The target is a bacterial cytokinin riboside 5'-monophosphate phosphoribohydrolase.

Target sequence: MDKQTTITLKKVCVYCASSDQCDQVYKEAAFEVGSQLAKNGVSIVYGGSSSGLMGSLADGAIKHGGKITGILPEFLNSVERVHTGLDDLIFVKDLHERKRLMIEGVDGVVSLPGGTGTFEELLEAMTWKRLGLYLNPIILVNTKNYFEPLIQLIEKAITERFLTPDQRQIFKIINFPGELISILKNNN

Starting minibinder sequence: QYRRFRLGPVGKNPRAQRALQRLFQLLQQLRQNPDPEYPEEEQALEEFFRERGFPDLFEFLRKIFRQ

Co-folded model of the target and the binder:
Amino acid sequence: MDKQTTITLKKVCVYCASSDQCDQVYKEAAFEVGSQLAKNGVSIVYGGSSSGLMGSLADGAIKHGGKITGILPEFLNSVERVHTGLDDLIFVKDLHERKRLMIEGVDGVVSLPGGTGTFEELLEAMTWKRLGLYLNPIILVNTKNYFEPLIQLIEKAITERFLTPDQRQIFKIINFPGELISILKNNN
Amino acid sequence: QYRRFRLGPVGKNPRAQRALQRLFQLLQQLRQNPDPEYPEEEQALEEFFRERGFPDLFEFLRKIFRQ
Repeated sequence: MDKQTTITLKKVCVYCASSDQCDQVYKEAAFEVGSQLAKNGVSIVYGGSSSGLMGSLADGAIKHGGKITGILPEFLNSVERVHTGLDDLIFVKDLHERKRLMIEGVDGVVSLPGGTGTFEELLEAMTWKRLGLYLNPIILVNTKNYFEPLIQLIEKAITERFLTPDQRQIFKIINFPGELISILKNNN
Repeated sequence: QYRRFRLGPVGKNPRAQRALQRLFQLLQQLRQNPDPEYPEEEQALEEFFRERGFPDLFEFLRKIFRQ
């Protein structure tokens, strides 16, 4: 029996920063991720912001006719930054519900660069996958080798026996957005 | 609990996008000044979304300002 499964790629969630001050190369990669997903008929769930990588991601998807859903907390200290061009808006009461809804029913998790909020989301998804609660791909978009320190920390955890060697396979790395669709569809 | 608003084609309409952007800006102003008189613009935005079948979105967003 062939154990390899073909992933039906209909929906992914994307974790990324909303800050505006980063290098433009990060925003360009986010835009291209949104574009690639939209061109391939893949809907997107994300944090709902119009700023930074979040904004670039959404703009790329919208430009290519993609479906995109924003999930936002009701405590909107930055209300004017909500992206107004989305297909769906979901408001949640807390960040735990936000993370739960972002990953619910997705065929893939994609992380672009970001700060501690992005790291928290990414590490929770990795933990869910280690525990068998999430079974689909987790992909890091490693623009400018942004994730190299995190990768090295995970490898050190394996060396120090806090993780097993097979747990390195929980996530995959791509360097360019053009690699994304292929890696999401080919779960080996 | 969560509340979902499916905008569909309305979310792609530039007038609707500008109206929603203005609504978020107004709500931010009202949060910073909790007891101002509602401006004529707020009434126009309410009617805009009511006419397009989204009175619940306007009402919901106004209510979360009060938290």

Every structure and outcome here comes from computation rather than measurement.

Q: The binder's R3, F5 and L7 form backbone hydrogen bonds with target F91, L89 and D87 respectively, while F5 rests against F91 and L7 against L89. How does R3Q+F5M+L7K affect binding?

A: Unfavourably: predicted binding suffers greatly, and the starting design remains the parent. No reliable bound arrangement emerges. The new residues could still make backbone bonds, so lost hydrophobic packing is a plausible cause.

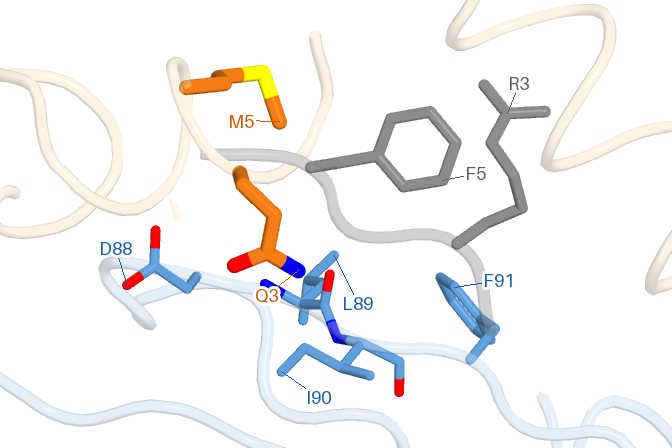
F5M and R3Q overlaid on the parent's pose, with old side chains gray, new ones orange, and target D88, L89, I90 and F91 blue. The close-ups each come from a single predicted structure, whose polar contacts are dashed; only those that persist from model to model count as bonds in the text.

Q: Binder K12 forms a salt bridge with target D87, F60 lies against target E74 and F91, and R31 has no regular partner. Does K12H+R31V+F60I bind better or worse than the parent?

A: Worse, by prediction, so the parent stays. The variant's position is uncertain. A mostly uncharged histidine may give up the salt bridge, and isoleucine offers less surface than phenylalanine.

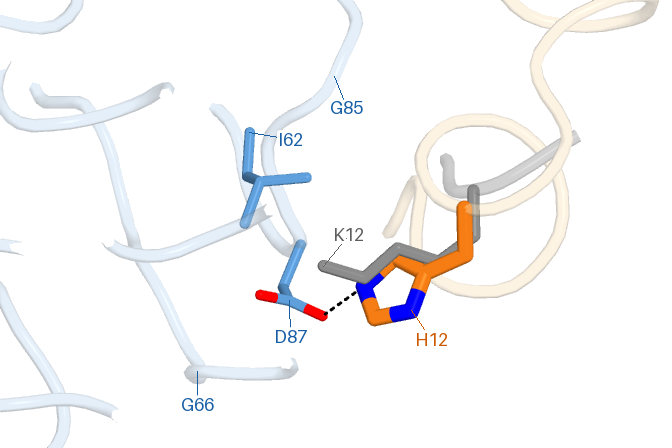
K12H with target I62, G66, G85 and D87.

Q: Binder Y2 touches target I90, V92 and L101, Q17 meets target T84 and G85, and F60 meets target E74 and F91. Might Y2L+Q17N+F60M make a weaker binder, or a stronger one?

A: A weaker one in the model, and it is set aside. N17 hydrogen-bonds to target T84, and binder I64 and F65 gain packing, but L2 misses target V92 and M60 holds no lasting contact. The lost packing may outweigh the gains.

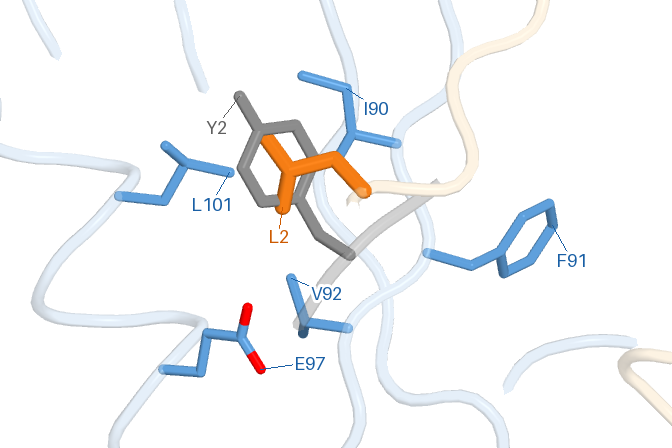
Y2L with target I90, V92, E97 and L101.

Q: Binder R3 pairs with the backbone of target F91, Q21 touches target T84, and I64 touches target E74. If my budget covers only improvements, does R3V+Q21A+I64L qualify?

A: It doesn't; predicted binding goes far down. There is no trustworthy model of the complex, so contacts cannot explain the drop or assign it to any one edit.

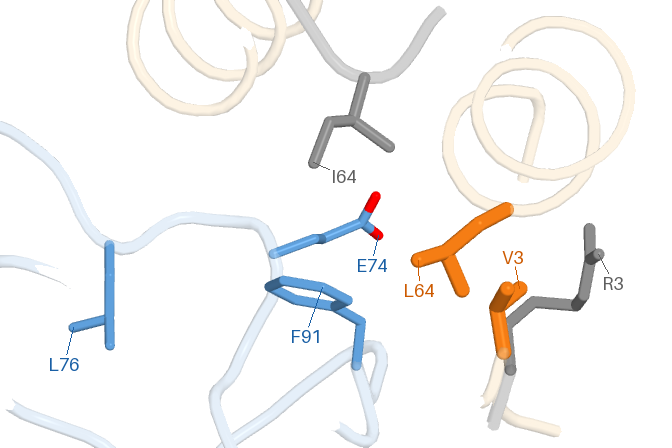
R3V and I64L with target E74, L76 and F91.

Q: Binder R4 salt-bridges target D88 and touches I90, though it lies near the target's positive K67. Binder K12 pairs with target D87, and Q17 meets target T84 and G85. What is the effect of R4K+K12T+Q17L?

A: Very unfavourable: computed binding falls steeply, and the parent is kept. No dependable placement results. Lysine preserves the charge at position 4, but threonine cannot form the salt bridge to target D87, which may contribute.

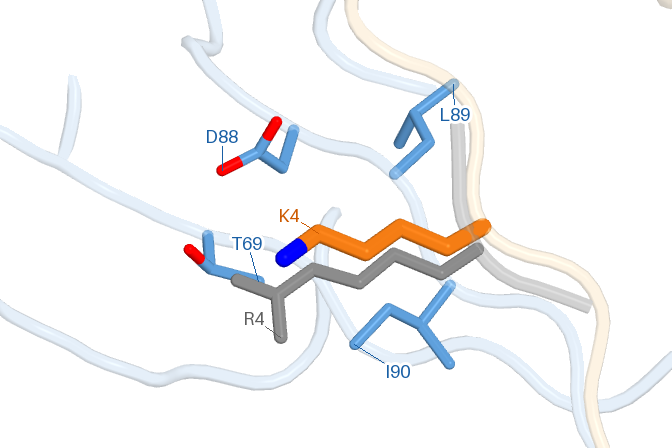
R4K with target T69, D88, L89 and I90.

Q: Binder L7 leans on target L89, F24 on target V82 and T84, and F60 on target E74 and F91. Does L7I+F24H+F60A leave binding better or worse?

A: Much worse, the prediction says, and the edits are dropped. The new contacts are unknown. Removing one aromatic ring and making another more polar probably thins the hydrophobic face that the binder's helices present.

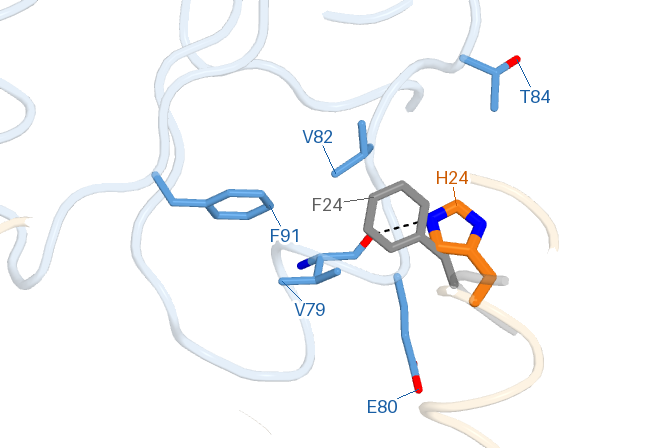
F24H with target V79, E80, V82 and T84.

Q: Binder R4 engages target D88 and I90, F24 covers target V82 and T84, and Q25 makes no consistent contact. Could you tell me whether R4I+F24M+Q25W weakens or strengthens binding?

A: It is predicted to weaken it, so the parent stands. The variant cannot be placed with confidence. Losing the arginine's charge, reshaping position 24 or adding a bulky tryptophan could each play a part.

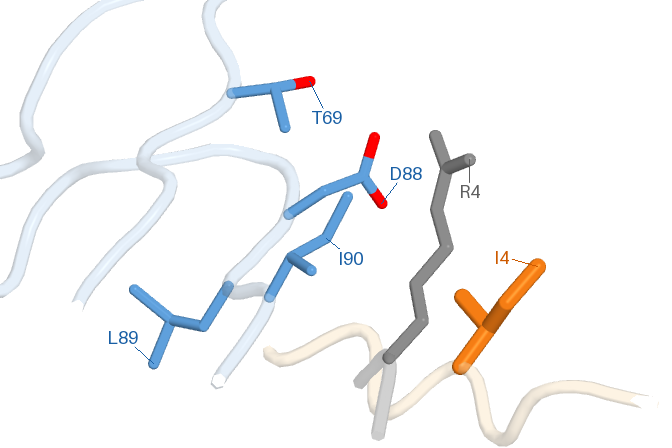
R4I overlaid on the parent's pose, with target T69, D88, L89 and I90.

Q: Binder F24 sits against target V82 and T84, F60 sits against target E74 and F91, and Q67 just grazes E74. On a budget reserved for better binders, does F24R+F60H+Q67H qualify?

A: It doesn't; expected binding drops sharply, and no clear complex forms in the model. Both phenylalanines give way to charged or polar residues, which may be costly to bury against target V82 and F91.

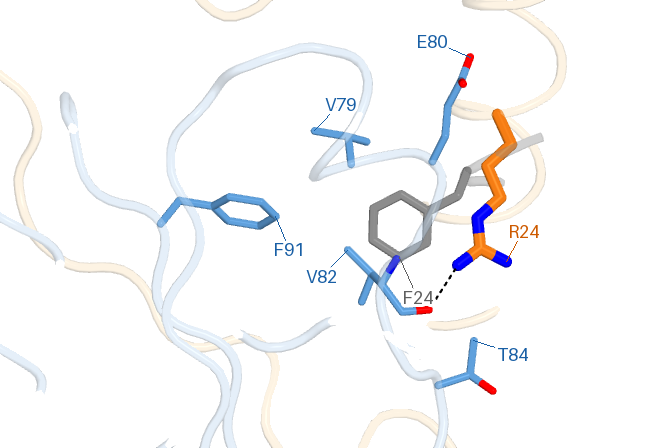
F24R with target V79, E80, V82 and T84.

Q: On the binder's strand, R4 contacts target D88 and I90, and F5 contacts target L89 and F91. On its first helix, Q21 touches target T84. How would you characterise R4A+F5D+Q21N?

A: Unfavourable: modelled binding suffers badly, and the parent is unchanged. The bound geometry is unresolved. A likely difficulty is that aspartate brings negative charge to a hydrophobic patch near the target's acidic D87 and D88, just as the neighbouring positive charge disappears.

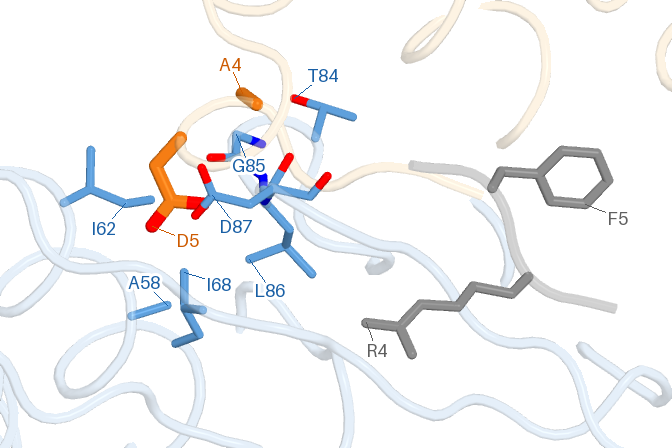
R4A and F5D overlaid on the parent's pose, with target I62, T84, G85, L86 and D87.

Q: In the binder's loop, V10 has no stable contact and G11 only brushes target T84. On its third helix, I64 touches target E74. Is V10L+G11S+I64L better or worse than the parent?

A: Better, by prediction, and it becomes the parent. S11 rests on target G85 and hydrogen-bonds to the backbone of L86, L64 reaches target V79 and F91 as well as E74, and L10 stays unengaged. Binder R31 gains target L76 and E80, binder F65 gains target V79, and binder Q17 loses its contacts. The serine hydroxyl may anchor the loop while leucine broadens the packing, though neither is tested alone.

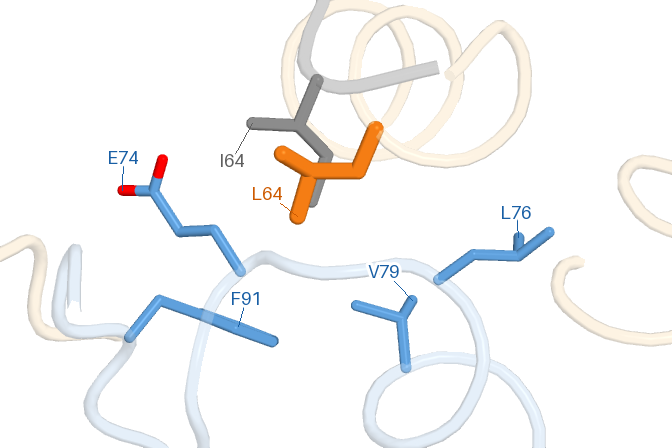
I64L with target E74, L76, V79 and F91.

Q: Binder R3 bonds to the backbone of target F91, Q21 touches target T84, and Q28 skims target E80. Would R3V+Q21L+Q28Y make a weaker binder or a stronger one?

A: A far weaker one, as computed, so it is discarded. Without a credible complex the cause stays open. Two more hydrophobic residues on the first helix might suit this partly polar stretch of the target poorly.

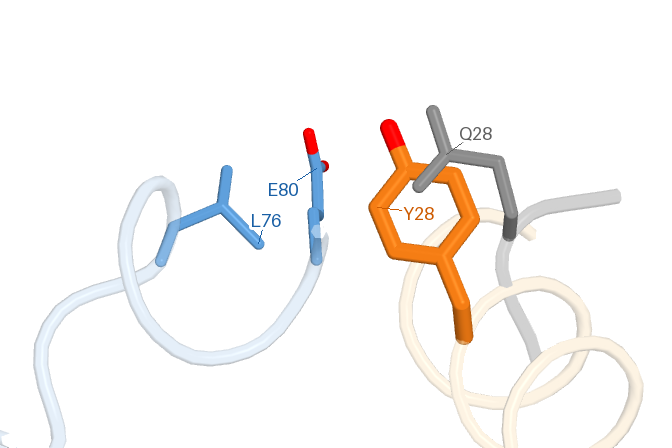
Q28Y overlaid on the parent's pose, with target L76 and E80.

Q: Binder R3 holds target F91 through its backbone, while binder A16 and E47 have no persistent contacts. If I can pay only for gains, does R3V+A16F+E47R qualify?

A: It qualifies; predicted binding goes up, and this is the new parent. V3 keeps the backbone bond, and F16 and R47 find no steady partner. Binder Q1, K12 and Q17 gain contacts with target E97, G85 and T84 respectively, while binder R31 loses its partners and L64 loses target V79. Valine suits strands, but R3V also appears in two much poorer variants, so the gain may be an indirect effect of the combination.

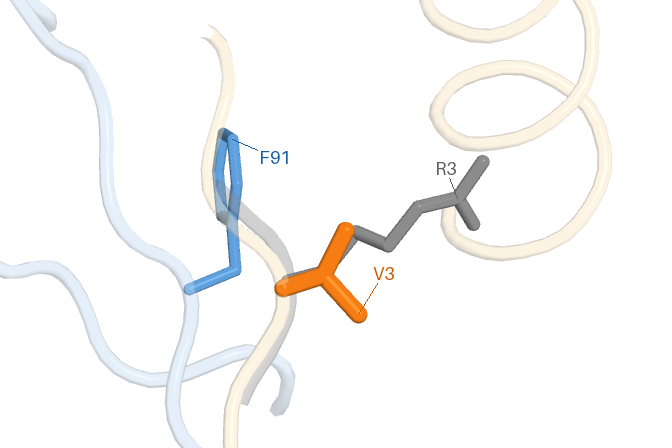
R3V with target F91.

Q: Binder Y2 lies across target I90, V92 and L101, while binder Q25 and F54 lack regular contacts. What does Y2P+Q25D+F54Q do to binding?

A: The effect is favourable: modelled binding improves, and all three edits are carried forward. P2 retains target V92 and L101, and D25 forms a salt bridge with target R81. Q54 remains unengaged, and binder Q1 loses its bond to target E97. The new charge pair is a plausible source of the gain, and proline may also stiffen the start of the chain.

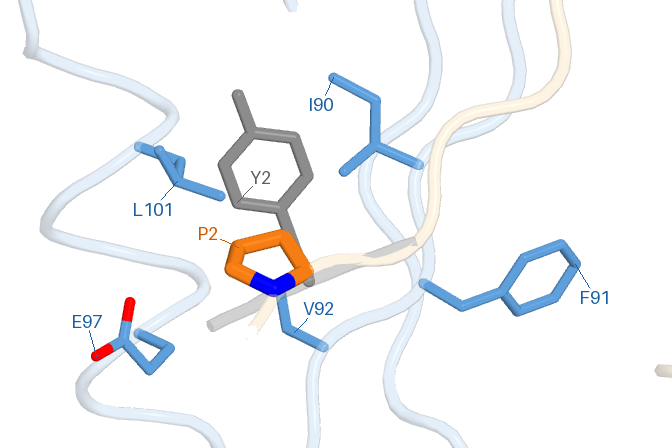
Y2P with target I90, V92, E97 and L101.

Q: Binder R4 salt-bridges target D88 and touches I90, R6 sits near the like-charged target K67, and L57 only just reaches target L89 and F91. Does R4F+R6H+L57M bind better or worse?

A: Worse in the prediction, so the parent stays. F4 keeps the contact with target I90, H6 hydrogen-bonds to target D88, M57 settles against target L89, and binder P2 gains target E97. These contacts may not make up for removing two positive charges beside the target's acidic D87 and D88.

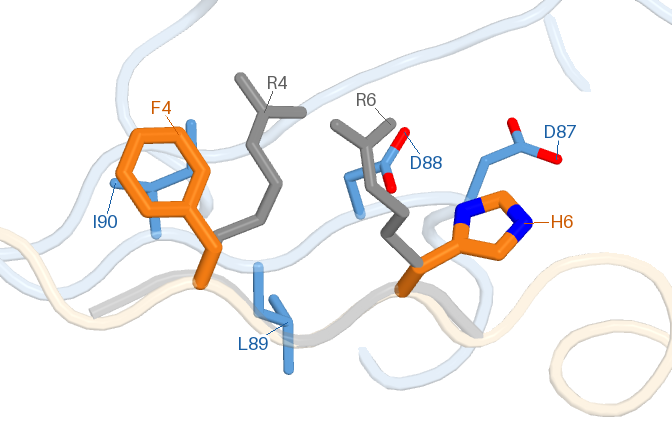
R4F and R6H with target D87, D88, L89 and I90.

Q: The side chains of binder F5, L7 and L20 meet target F91, L89 and T84 respectively. Might F5A+L7Y+L20N weaken binding, or strengthen it?

A: It weakens predicted binding severely and is not kept. No convincing bound structure appears. Alanine removes a ring, tyrosine may crowd the space leucine fills, and asparagine is small and polar, so disrupted hydrophobic packing seems likely.

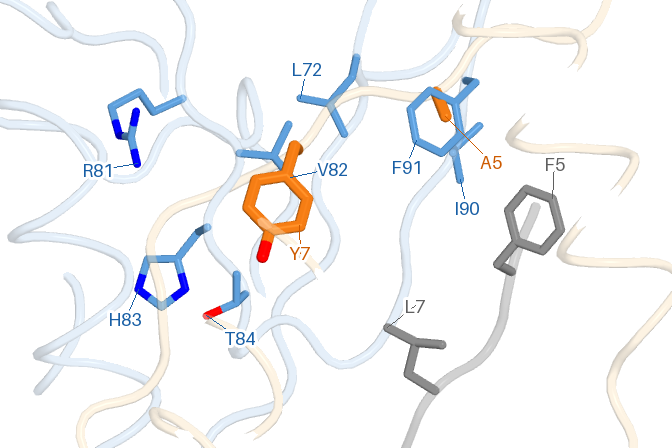
L7Y and F5A overlaid on the parent's pose, with target V82, T84, I90 and F91.

Q: Binder L20 and Q21 both touch target T84, and F24 now rests on target V82. With funds only for improved binding, does L20F+Q21A+F24Q qualify?

A: It qualifies; computed binding rises, and it becomes the parent. F20 spans target V82, T84 and L89, and the backbone of A21 hydrogen-bonds to target R81. Q24 lies against target R81 and V82 and bonds to the latter's backbone. Binder L57 gains target L89, while binder L61 loses target F91. The larger ring at 20 may take over the packing, freeing position 24 for a polar bond. Earlier replacements of F24 lack that support, although they carry other edits too.

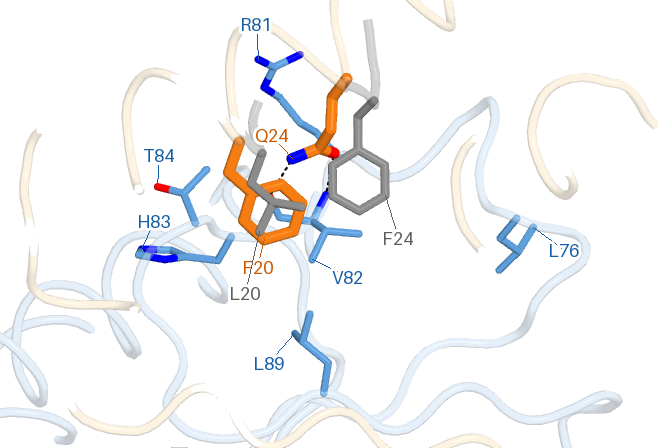
L20F and F24Q with target R81, V82, T84 and L89.

Q: Binder P9 is in a loop, L30 in the first helix and A44 in the second, none in sustained contact with the target. How would you characterise P9S+L30I+A44E?

A: Neutral: predicted binding is about the same, and the parent is retained. The new residues are equally unengaged, which probably explains the result, although binder Q24 loses its packing against target R81.

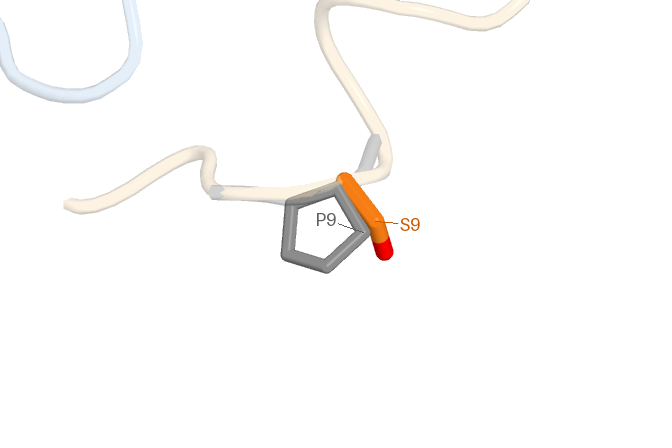
P9S, with no target residue near enough to be drawn.

Q: Binder P2 touches target V92, E97 and L101, R4 touches target I90, and F20 covers target V82, T84 and L89. Is P2Y+R4W+F20N better or worse than the parent?

A: Far worse, by prediction, and the parent stays. The variant has no well-defined placement. Tyrosine at position 2 is accommodated in earlier parents, so suspicion falls more on the bulky tryptophan and the loss of the ring at 20.

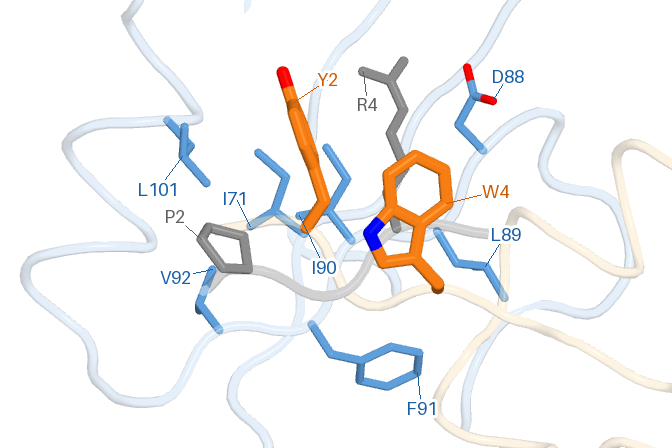
P2Y and R4W overlaid on the parent's pose, with target D88, I90, V92 and L101.

The best design overall combines V10L+G11S+I64L, R3V+A16F+E47R, Y2P+Q25D+F54Q and L20F+Q21A+F24Q. It is predicted to bind far better than the starting design, and its interface is modelled with confidence.

Final sequence: QPVRFRLGPLSKNPRFQRAFARLQDLLQQLRQNPDPEYPEEEQALERFFRERGQPDLFEFLRKLFRQ

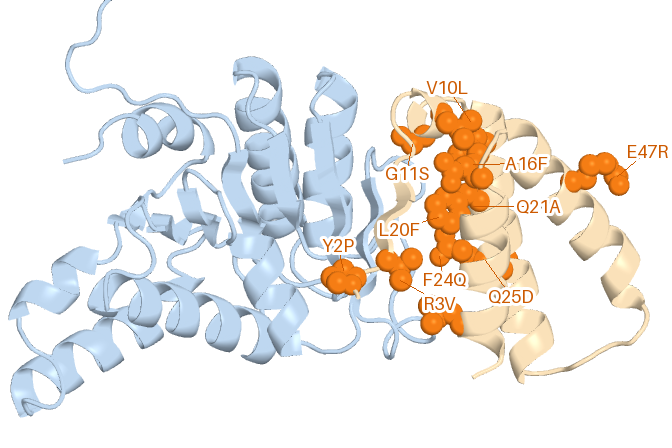
The whole final complex, with the target pale blue, the binder pale orange, and side chains that differ from the start as orange spheres.

The predictions favour a binder that pairs its backbone with the target's strand and adjoining loop, through positions 3, 5, 7 and 8 against target F91, L89 and D87. Hydrophobic side chains surround that pairing. Binder F5, F60 and L64 cover target F91, binder L7, F20 and L57 cover target L89, and binder P2 meets target V92 and L101.

Along the target loop from R81 to D87, they favour matched polar groups: a small hydroxyl at binder position 11 and an amide at 24 to bond to the target's backbone, a positive residue at 12 for target D87, and an acid at 25 for target R81. An aromatic ring at 20 supplies packing against target V82 and T84. Arginine is the safest choice at binder position 4, since every variant replacing it fares worse, although its salt bridge is absent from the final model.

The predictions disfavour variants that shrink or add charge to binder F5, replace L7, K12 or F60, or put asparagine at 20. Because the edits always come in groups, these preferences are inferences from combinations, and an edit found in a poor variant can still belong in a better one.